The target is a DUF7718 domain-containing protein from Bacteria candidate phyla.

Target sequence: MAEKRYLLPVWTDTRIRHYHRTEGRRIVEFSLQLEVEVQGAWREVIRYDTAHDFAHIDRFTLPGKRRKERLELEYAEALTRAERDLKHNWYAYRERFLRGEFP

Starting binder: MSRSERARRAIRALERIARRRIQRILDMPGDIDEPGEIDEDGYPLYPKARNPLAPIRLYRRLRRRILRALA

Predicted complex (target, then binder):
């Protein structure tokens, strides 16, 4: 029934893209993504989302490799973890990504 | 210590200060209830009065001044 979406800048070249949807008090869908601007384009670094009906984490490298990890948590807990993780660890994730490593 | 090394140390100190202030803002509770400026993907910017844009912009300005002083 309700959606919330916003961009949260965290550094000169880094932001968190936030989306979630609720039905009543239940989280039914979310996507949180850390992005870094490289050469004028915003690049995906790490994403928590509920695509395919379960919570998971996608991690990306600067050259474009992708790694997926299932997150065995209910959505409300997964969303809370995702917010905390990205807000606390964005700098480390940014640094690894810019070195060509997985975040 | 060289001028470049002093400048890098100053920039690292500014970065630490800016990151601490940004983290304090990120830790503040609250929902986004009002739309902000919309980006090209249709997402509003975080419109709260205490969003981290101010410390980010201040860091950019001060870093730029230090780098100009090296020129």
């Amino acid at each position: 029934m309700a959606e919330k979406r916003y961009l949260l800048p965290v550094w000169t070249d880094t932001r968190i893209r936030h989306y979630h949807r609720t039905e009543g008090r239940r989280i039914v869908e979310f996507s949180l993504q850390l992005e870094v601007e490289v050469q004028g384009a915003w690049r995906e670094v790490i994403r928590y989302d509920t695509a395919h009906d379960f919570a998971h984490i996608d991690r990306f490298t600067l050259p474009g490799k992708r790694r997926k990890e299932r997150l065995e948590l209910e959505y409300a807990e997964a969303l809370t973890r995702a917010e905390r993780d990205l807000k606390h660890n964005w700098y480390a994730y940014r640094e690894r990504f810019l070195r060509g490593e997985f975040p | 210590m060289s001028r470049s090394e002093r400048a890098r140390r100053a920039i690292r100190a500014l970065e630490r200060i800016a990151r601490r202030r940004i983290q304090r803002i990120l830790d503040m509770p609250g929902d986004i209830d009002e739309p902000g400026e919309i980006d090209e993907d249709g997402y509003p910017l975080y419109p709260k009065a205490r969003n981290p844009l101010a410390p980010i912009r201040l860091y950019r300005r001060l870093r730029r001044r230090i780098l100009r002083a090296l020129a």

All structures and binding outcomes here are a model's predictions, and none has been measured in an experiment.

Round 1 pairs E15→K, in the binder's first helix, with Y43→Q, in its long loop. The variant ranks far lower than the starting design. E15 originally lies against target W11, and Y43 covers target R5, Y6, L7 and R17. The model cannot place the edited binder reliably, so there are no new contacts to read, and either edit could be responsible.

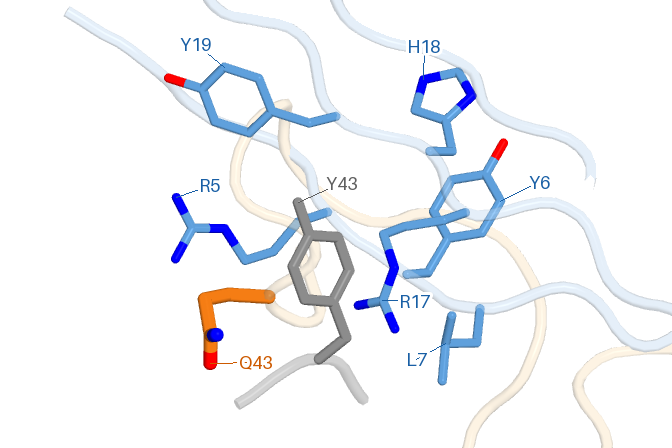
Y43→Q, laid onto the earlier pose near target R5, Y6, L7 and R17, with the old side chain gray, the new one orange and target residues blue. In every panel, a dashed line is a polar contact in that particular model; a bond that most other predictions lack is treated as absent in the text.

Round 2 tries I56→Y in the second helix, which is predicted to destabilize the complex severely. The isoleucine nestles against target P9, V10, W11 and T12, where a strand runs into a loop. With tyrosine, no dependable binding mode emerges. A long, rigid ring is probably too much for a space that suits a compact aliphatic side chain.

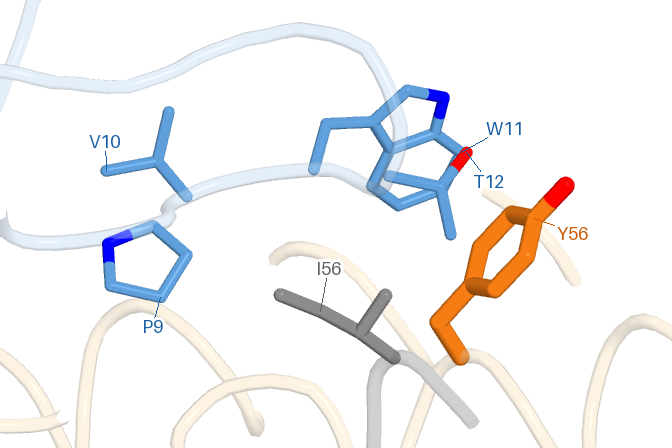
I56→Y beside target P9, V10, W11 and T12.

In round 3, E15→R is made alone and ranks much worse. The glutamate's contact with target W11 gives way to a complex whose arrangement is uncertain. Arginine can often stack on tryptophan, but here the added length or reversed charge seems poorly tolerated. This makes E15→K a plausible contributor in round 1.

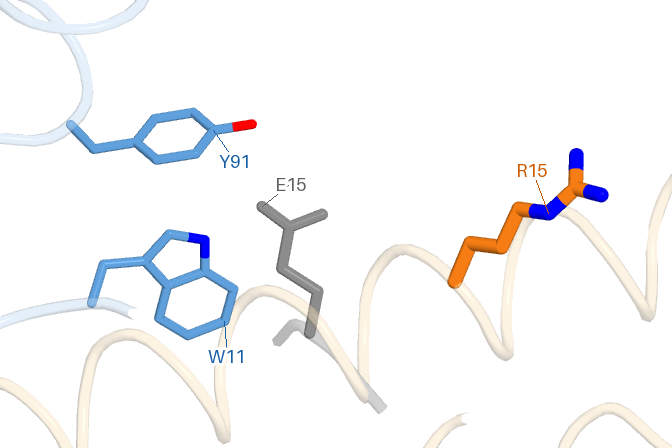
E15→R, overlaid on the earlier pose near target W11 and Y91.

Round 4 brings L26→W to the first helix, and by the model the binder is far less likely to bind. Tryptophan touches the same target residues as leucine, L8, V10 and K87, but the binder shifts. In its loop, G42 gains a backbone hydrogen bond to target L7, Y43 trades target R5 for P9, D39 leaves target L7, and D41 loses its salt bridge to target R17. The indole may be too bulky to sit between the target's strand and helix without displacing the binder.

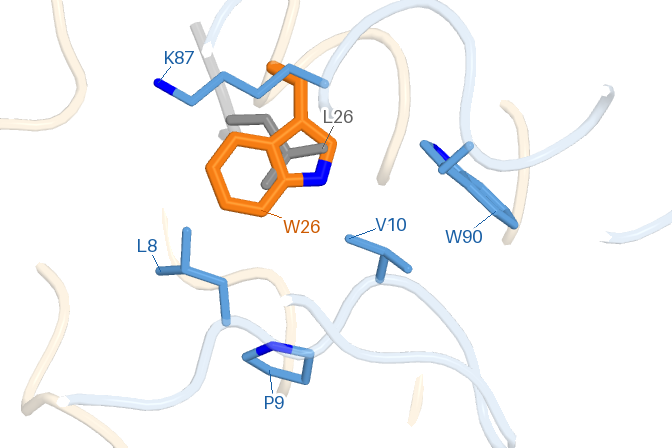
L26→W among target L8, P9, V10, K87 and W90.

With L45→G in the loop, round 5 leaves the ranking essentially unchanged, and the edit is not kept. The leucine's contact with target L7 disappears, while binder I38 finds target Y6. Binder D39, D41 and Y43 lose the same contacts as in round 4, which suggests that these count for little.

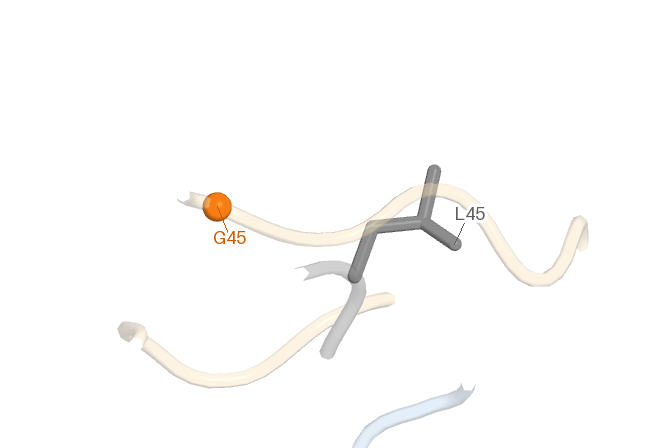
L45→G, with the old binder laid onto the new pose.

Round 6 makes R60→Y in the second helix and is predicted to impair binding sharply. Tyrosine keeps arginine's contact with target T12, and also touches and hydrogen-bonds to target W11. However, binder P52 comes off target L8, and I56 off target P9 and V10. The ring seems to win its local contacts by prying the rest of the helix from the strand.

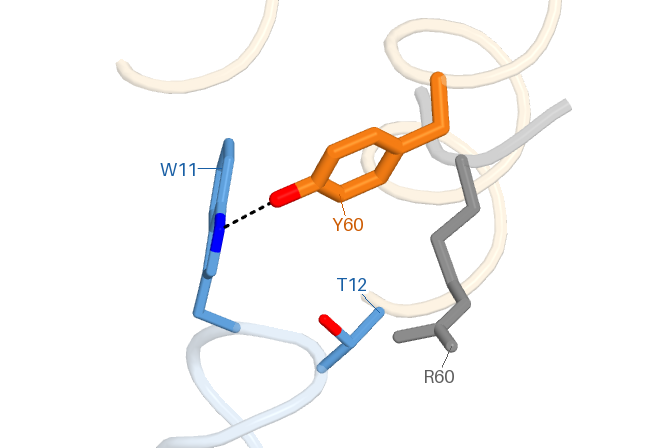
R60→Y next to target W11 and T12.

Round 7 combines E37→D in the loop with P52→L in the second helix. It ranks higher and becomes the parent sequence, the best design so far and the base for further edits. Position 37 has no lasting contact before or after, whereas leucine extends proline's reach from target L8 to both L8 and P9. Binder D33 gains a backbone hydrogen bond to target K4, and Y43 moves toward target P9 and R15. Better hydrophobic coverage of the strand is an appealing explanation, though the two edits are not tested separately.

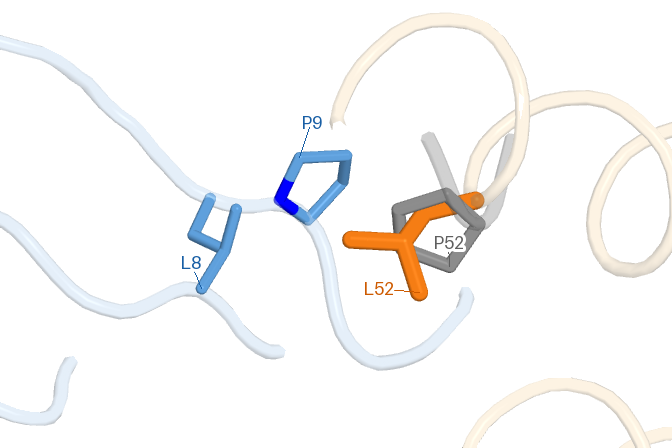
P52→L beside target L8 and P9.

Round 8 introduces E15→I and Y43→M, and the design falls far below the parent sequence. E15 had been against target W11, and Y43 against target L7, P9 and R15, but the variant has no trustworthy placement. The edits cannot be disentangled, although every variant that replaces E15 has so far fared badly.

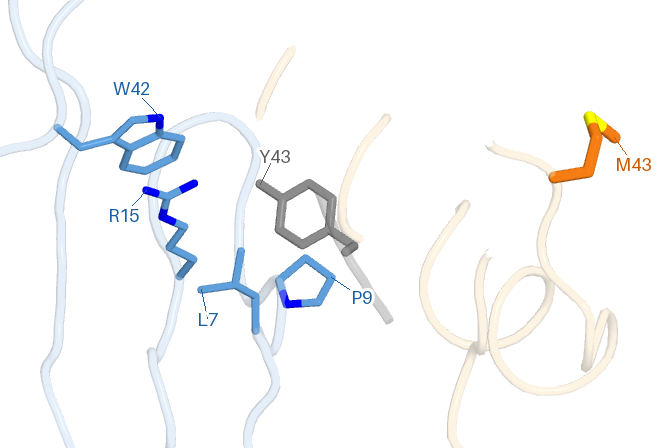
Y43→M, laid onto the earlier pose near target L7, P9, R15 and W42.

In round 9, R19→F in the first helix and Y43→N in the loop are together predicted to stabilize the complex, and both are carried forward. Phenylalanine keeps arginine's contacts with target W11 and Y91 and adds W90, a natural setting for an aromatic ring. Asparagine gives up tyrosine's hold on the target altogether. Meanwhile binder D27 hydrogen-bonds to target H88, D31 rests on and hydrogen-bonds to target Y6, and D33 lets go of target K4. This round alone cannot say which edit matters.

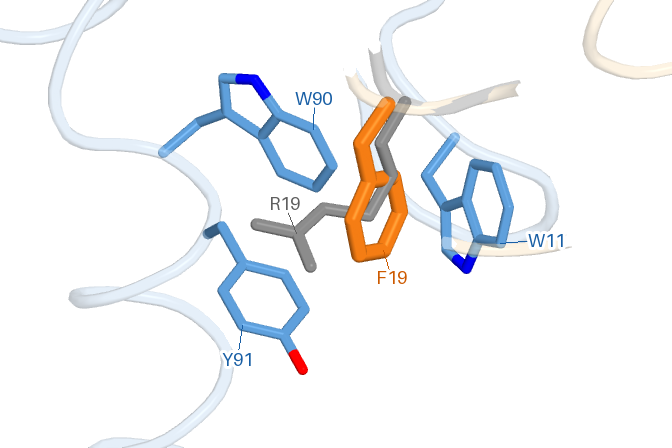
R19→F among target W11, W90 and Y91.

Round 10 makes the reversion N43→Y, which ranks far worse. Where asparagine stays clear, tyrosine settles on target R5, Y6, L7 and R17. Binder D33 gains a salt bridge to target K4, but D31 loses both its hold on target Y6 and its salt bridge to target K87. Since F19 is still present, asparagine evidently matters in this background, perhaps because tyrosine draws the loop into a less favorable arrangement.

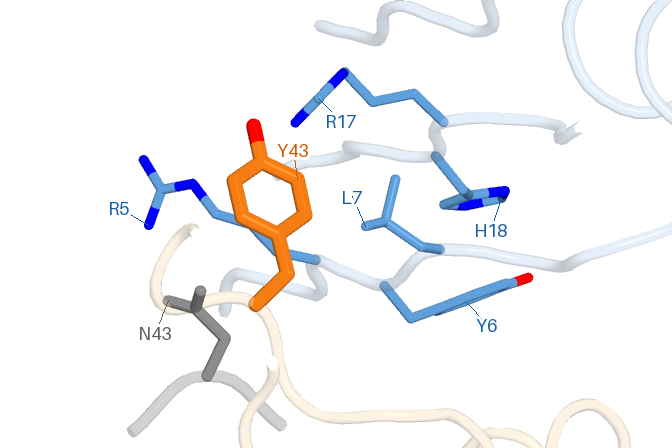
N43→Y near target R5, Y6, L7, R17 and H18, with the old binder laid onto the new pose.

Round 11 joins A10→L in the first helix to L52→V, and predicted binding is much impaired. Position 10 stays out of the interface. Valine only grazes target P9 and V10, where leucine sat on L8 and P9. Binder L26 picks up target L8, but I56 loses target P9 and D31 leaves target Y6. Valine is shorter and less at home in a helix, which could explain the loosening, though an effect of A10→L cannot be excluded.

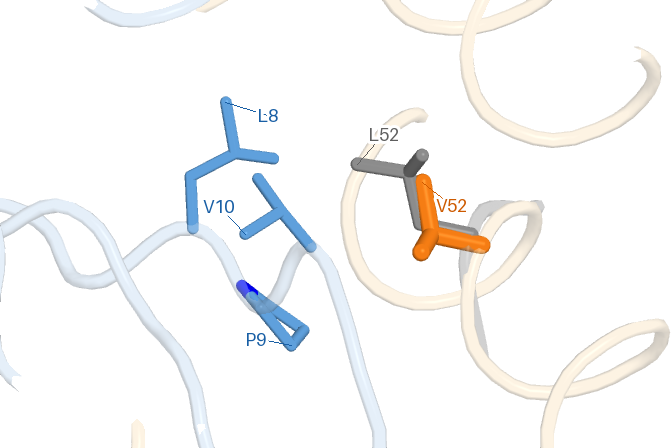
L52→V near target L8, P9 and V10.

The edits in round 12 are E15→D and, in the loop, I32→V. By the model, the pair makes binding much less likely. Aspartate still touches target W11, valine keeps target Y6 but no longer reaches K4, and binder L26 slips off target K87. Both side chains are a carbon shorter, so reach may matter, but these small contact changes do not fully explain so large a drop.

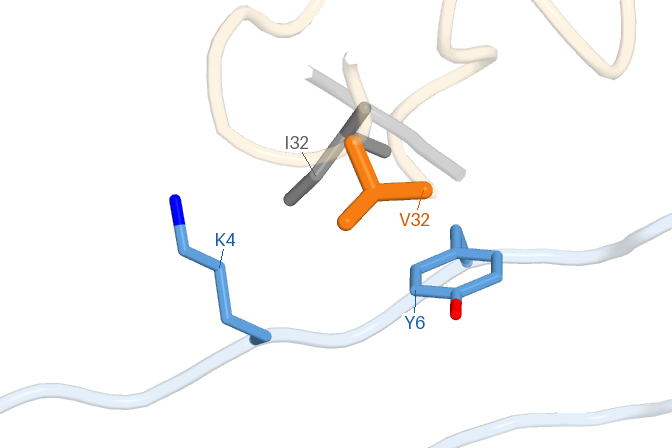
I32→V beside target K4 and Y6.

Round 13 tests D31→F in the loop, and it ranks far lower. The aspartate rests on and hydrogen-bonds to target Y6 and forms a salt bridge with target K87, despite the like charge of target E83 nearby. Phenylalanine finds no stable contact to replace these. The position appears to need a carboxylate that can pair with the lysine.

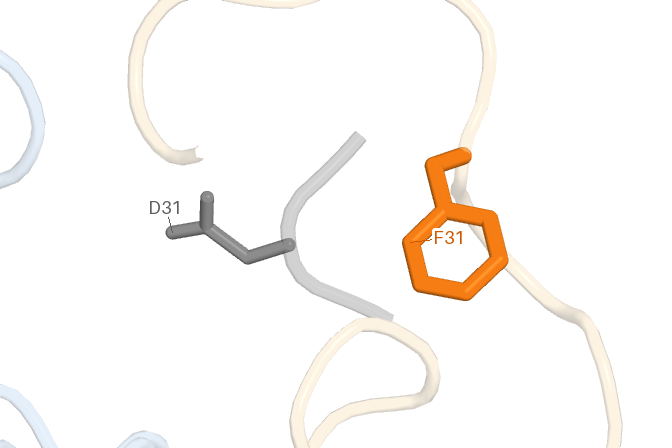
D31→F, with the old binder placed on the new pose.

Round 14 makes I32→E, which is predicted to improve binding and gives the new parent sequence. Glutamate lies against target K4 and Y6, just as isoleucine does, and binder D31 loses its hydrogen bond to Y6, so the contacts do not explain the gain. An acid may suit the neighborhood of K4, although no salt bridge is seen.

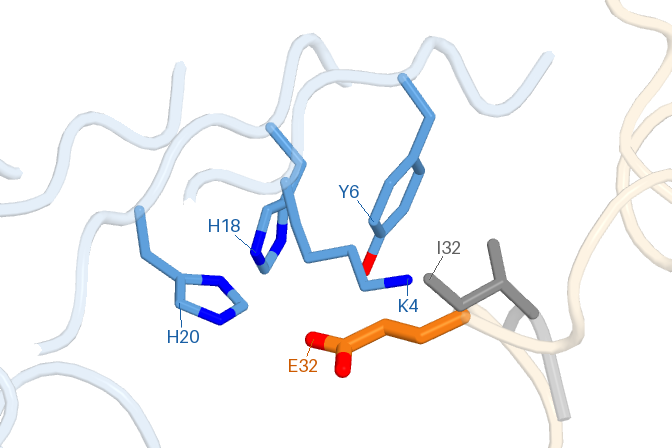
I32→E near target K4, Y6, H18 and H20.

In round 15, F19→R ranks about level with the parent sequence, so phenylalanine stays. Arginine touches the same target W11, W90 and Y91, and binder E15 gains a hydrogen bond to Y91. A flat guanidinium group can apparently serve these aromatics as well as a ring does. Together with round 10, this points to Y43→N as the more important edit of round 9.

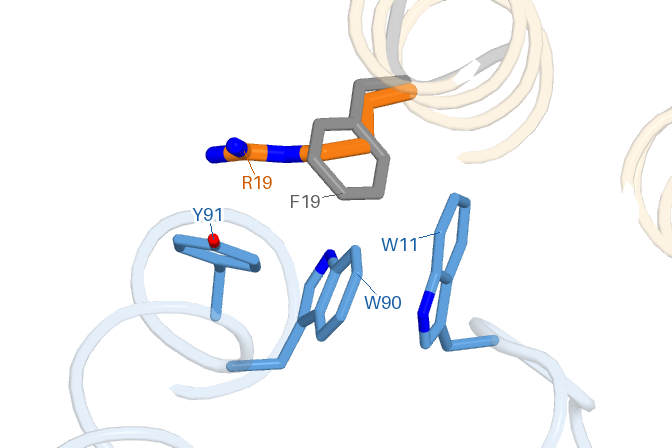
F19→R among target W11, W90 and Y91.

Round 16 pairs N43→Y with L70→F, near the end of the second helix. The variant ranks worse and is dropped. Tyrosine merely brushes target W42, while position 70 stays off the target with either side chain. The contacts explain little and L70→F may contribute, but the direction agrees with round 10.

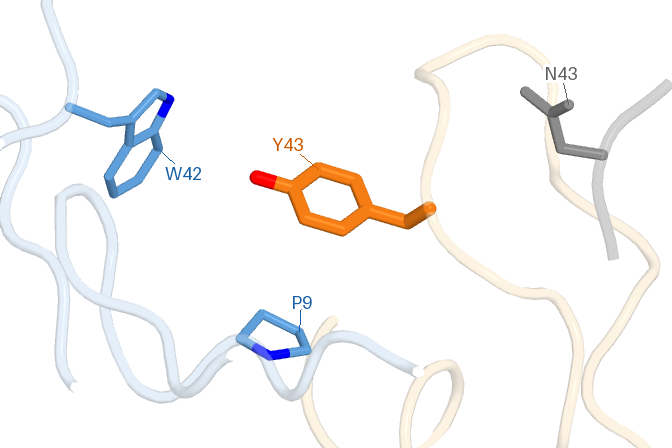
N43→Y near target P9 and W42, with the old binder laid onto the new pose.

The best design is that of round 14, carrying R19→F, I32→E, E37→D, Y43→N and P52→L. It ranks far above the start, and its interface is predicted with confidence.

Final binder: MSRSERARRAIRALERIAFRRIQRILDMPGDEDEPGDIDEDGNPLYPKARNLLAPIRLYRRLRRRILRALA

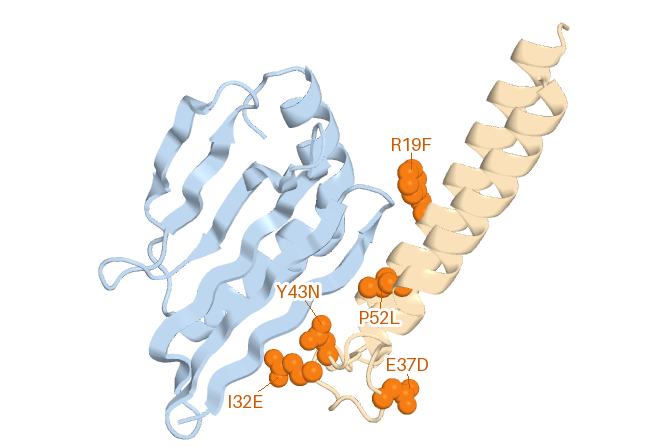
The final complex, with the target pale blue, the binder pale orange and the side chains that differ from the start as orange spheres.

The predictions favor a binder whose helices cover the target from L8 to T12 with moderately sized hydrophobic side chains: I22 and L26 on one helix, and L52, L53 and I56 on the other. Target W11 is surrounded by binder E15, A18, F19, I22, I56 and Y59. Glutamate is the safest choice at 15, since every variant replacing it ranks far lower, though only arginine is tested alone. Position 19 takes phenylalanine or arginine about equally well.

In the binder's loop, the model prefers aspartate at 31 facing target K87, glutamate at 32 beside target K4 and Y6, and asparagine over tyrosine at 43, even though asparagine stays off the target. It disfavors the aromatics tried at 26, 31, 56 and 60, and possibly shorter side chains at 32 and 52. Extra local contacts appear to be a poor trade when they pull a helix off the target's strand or draw D31 away from target K87.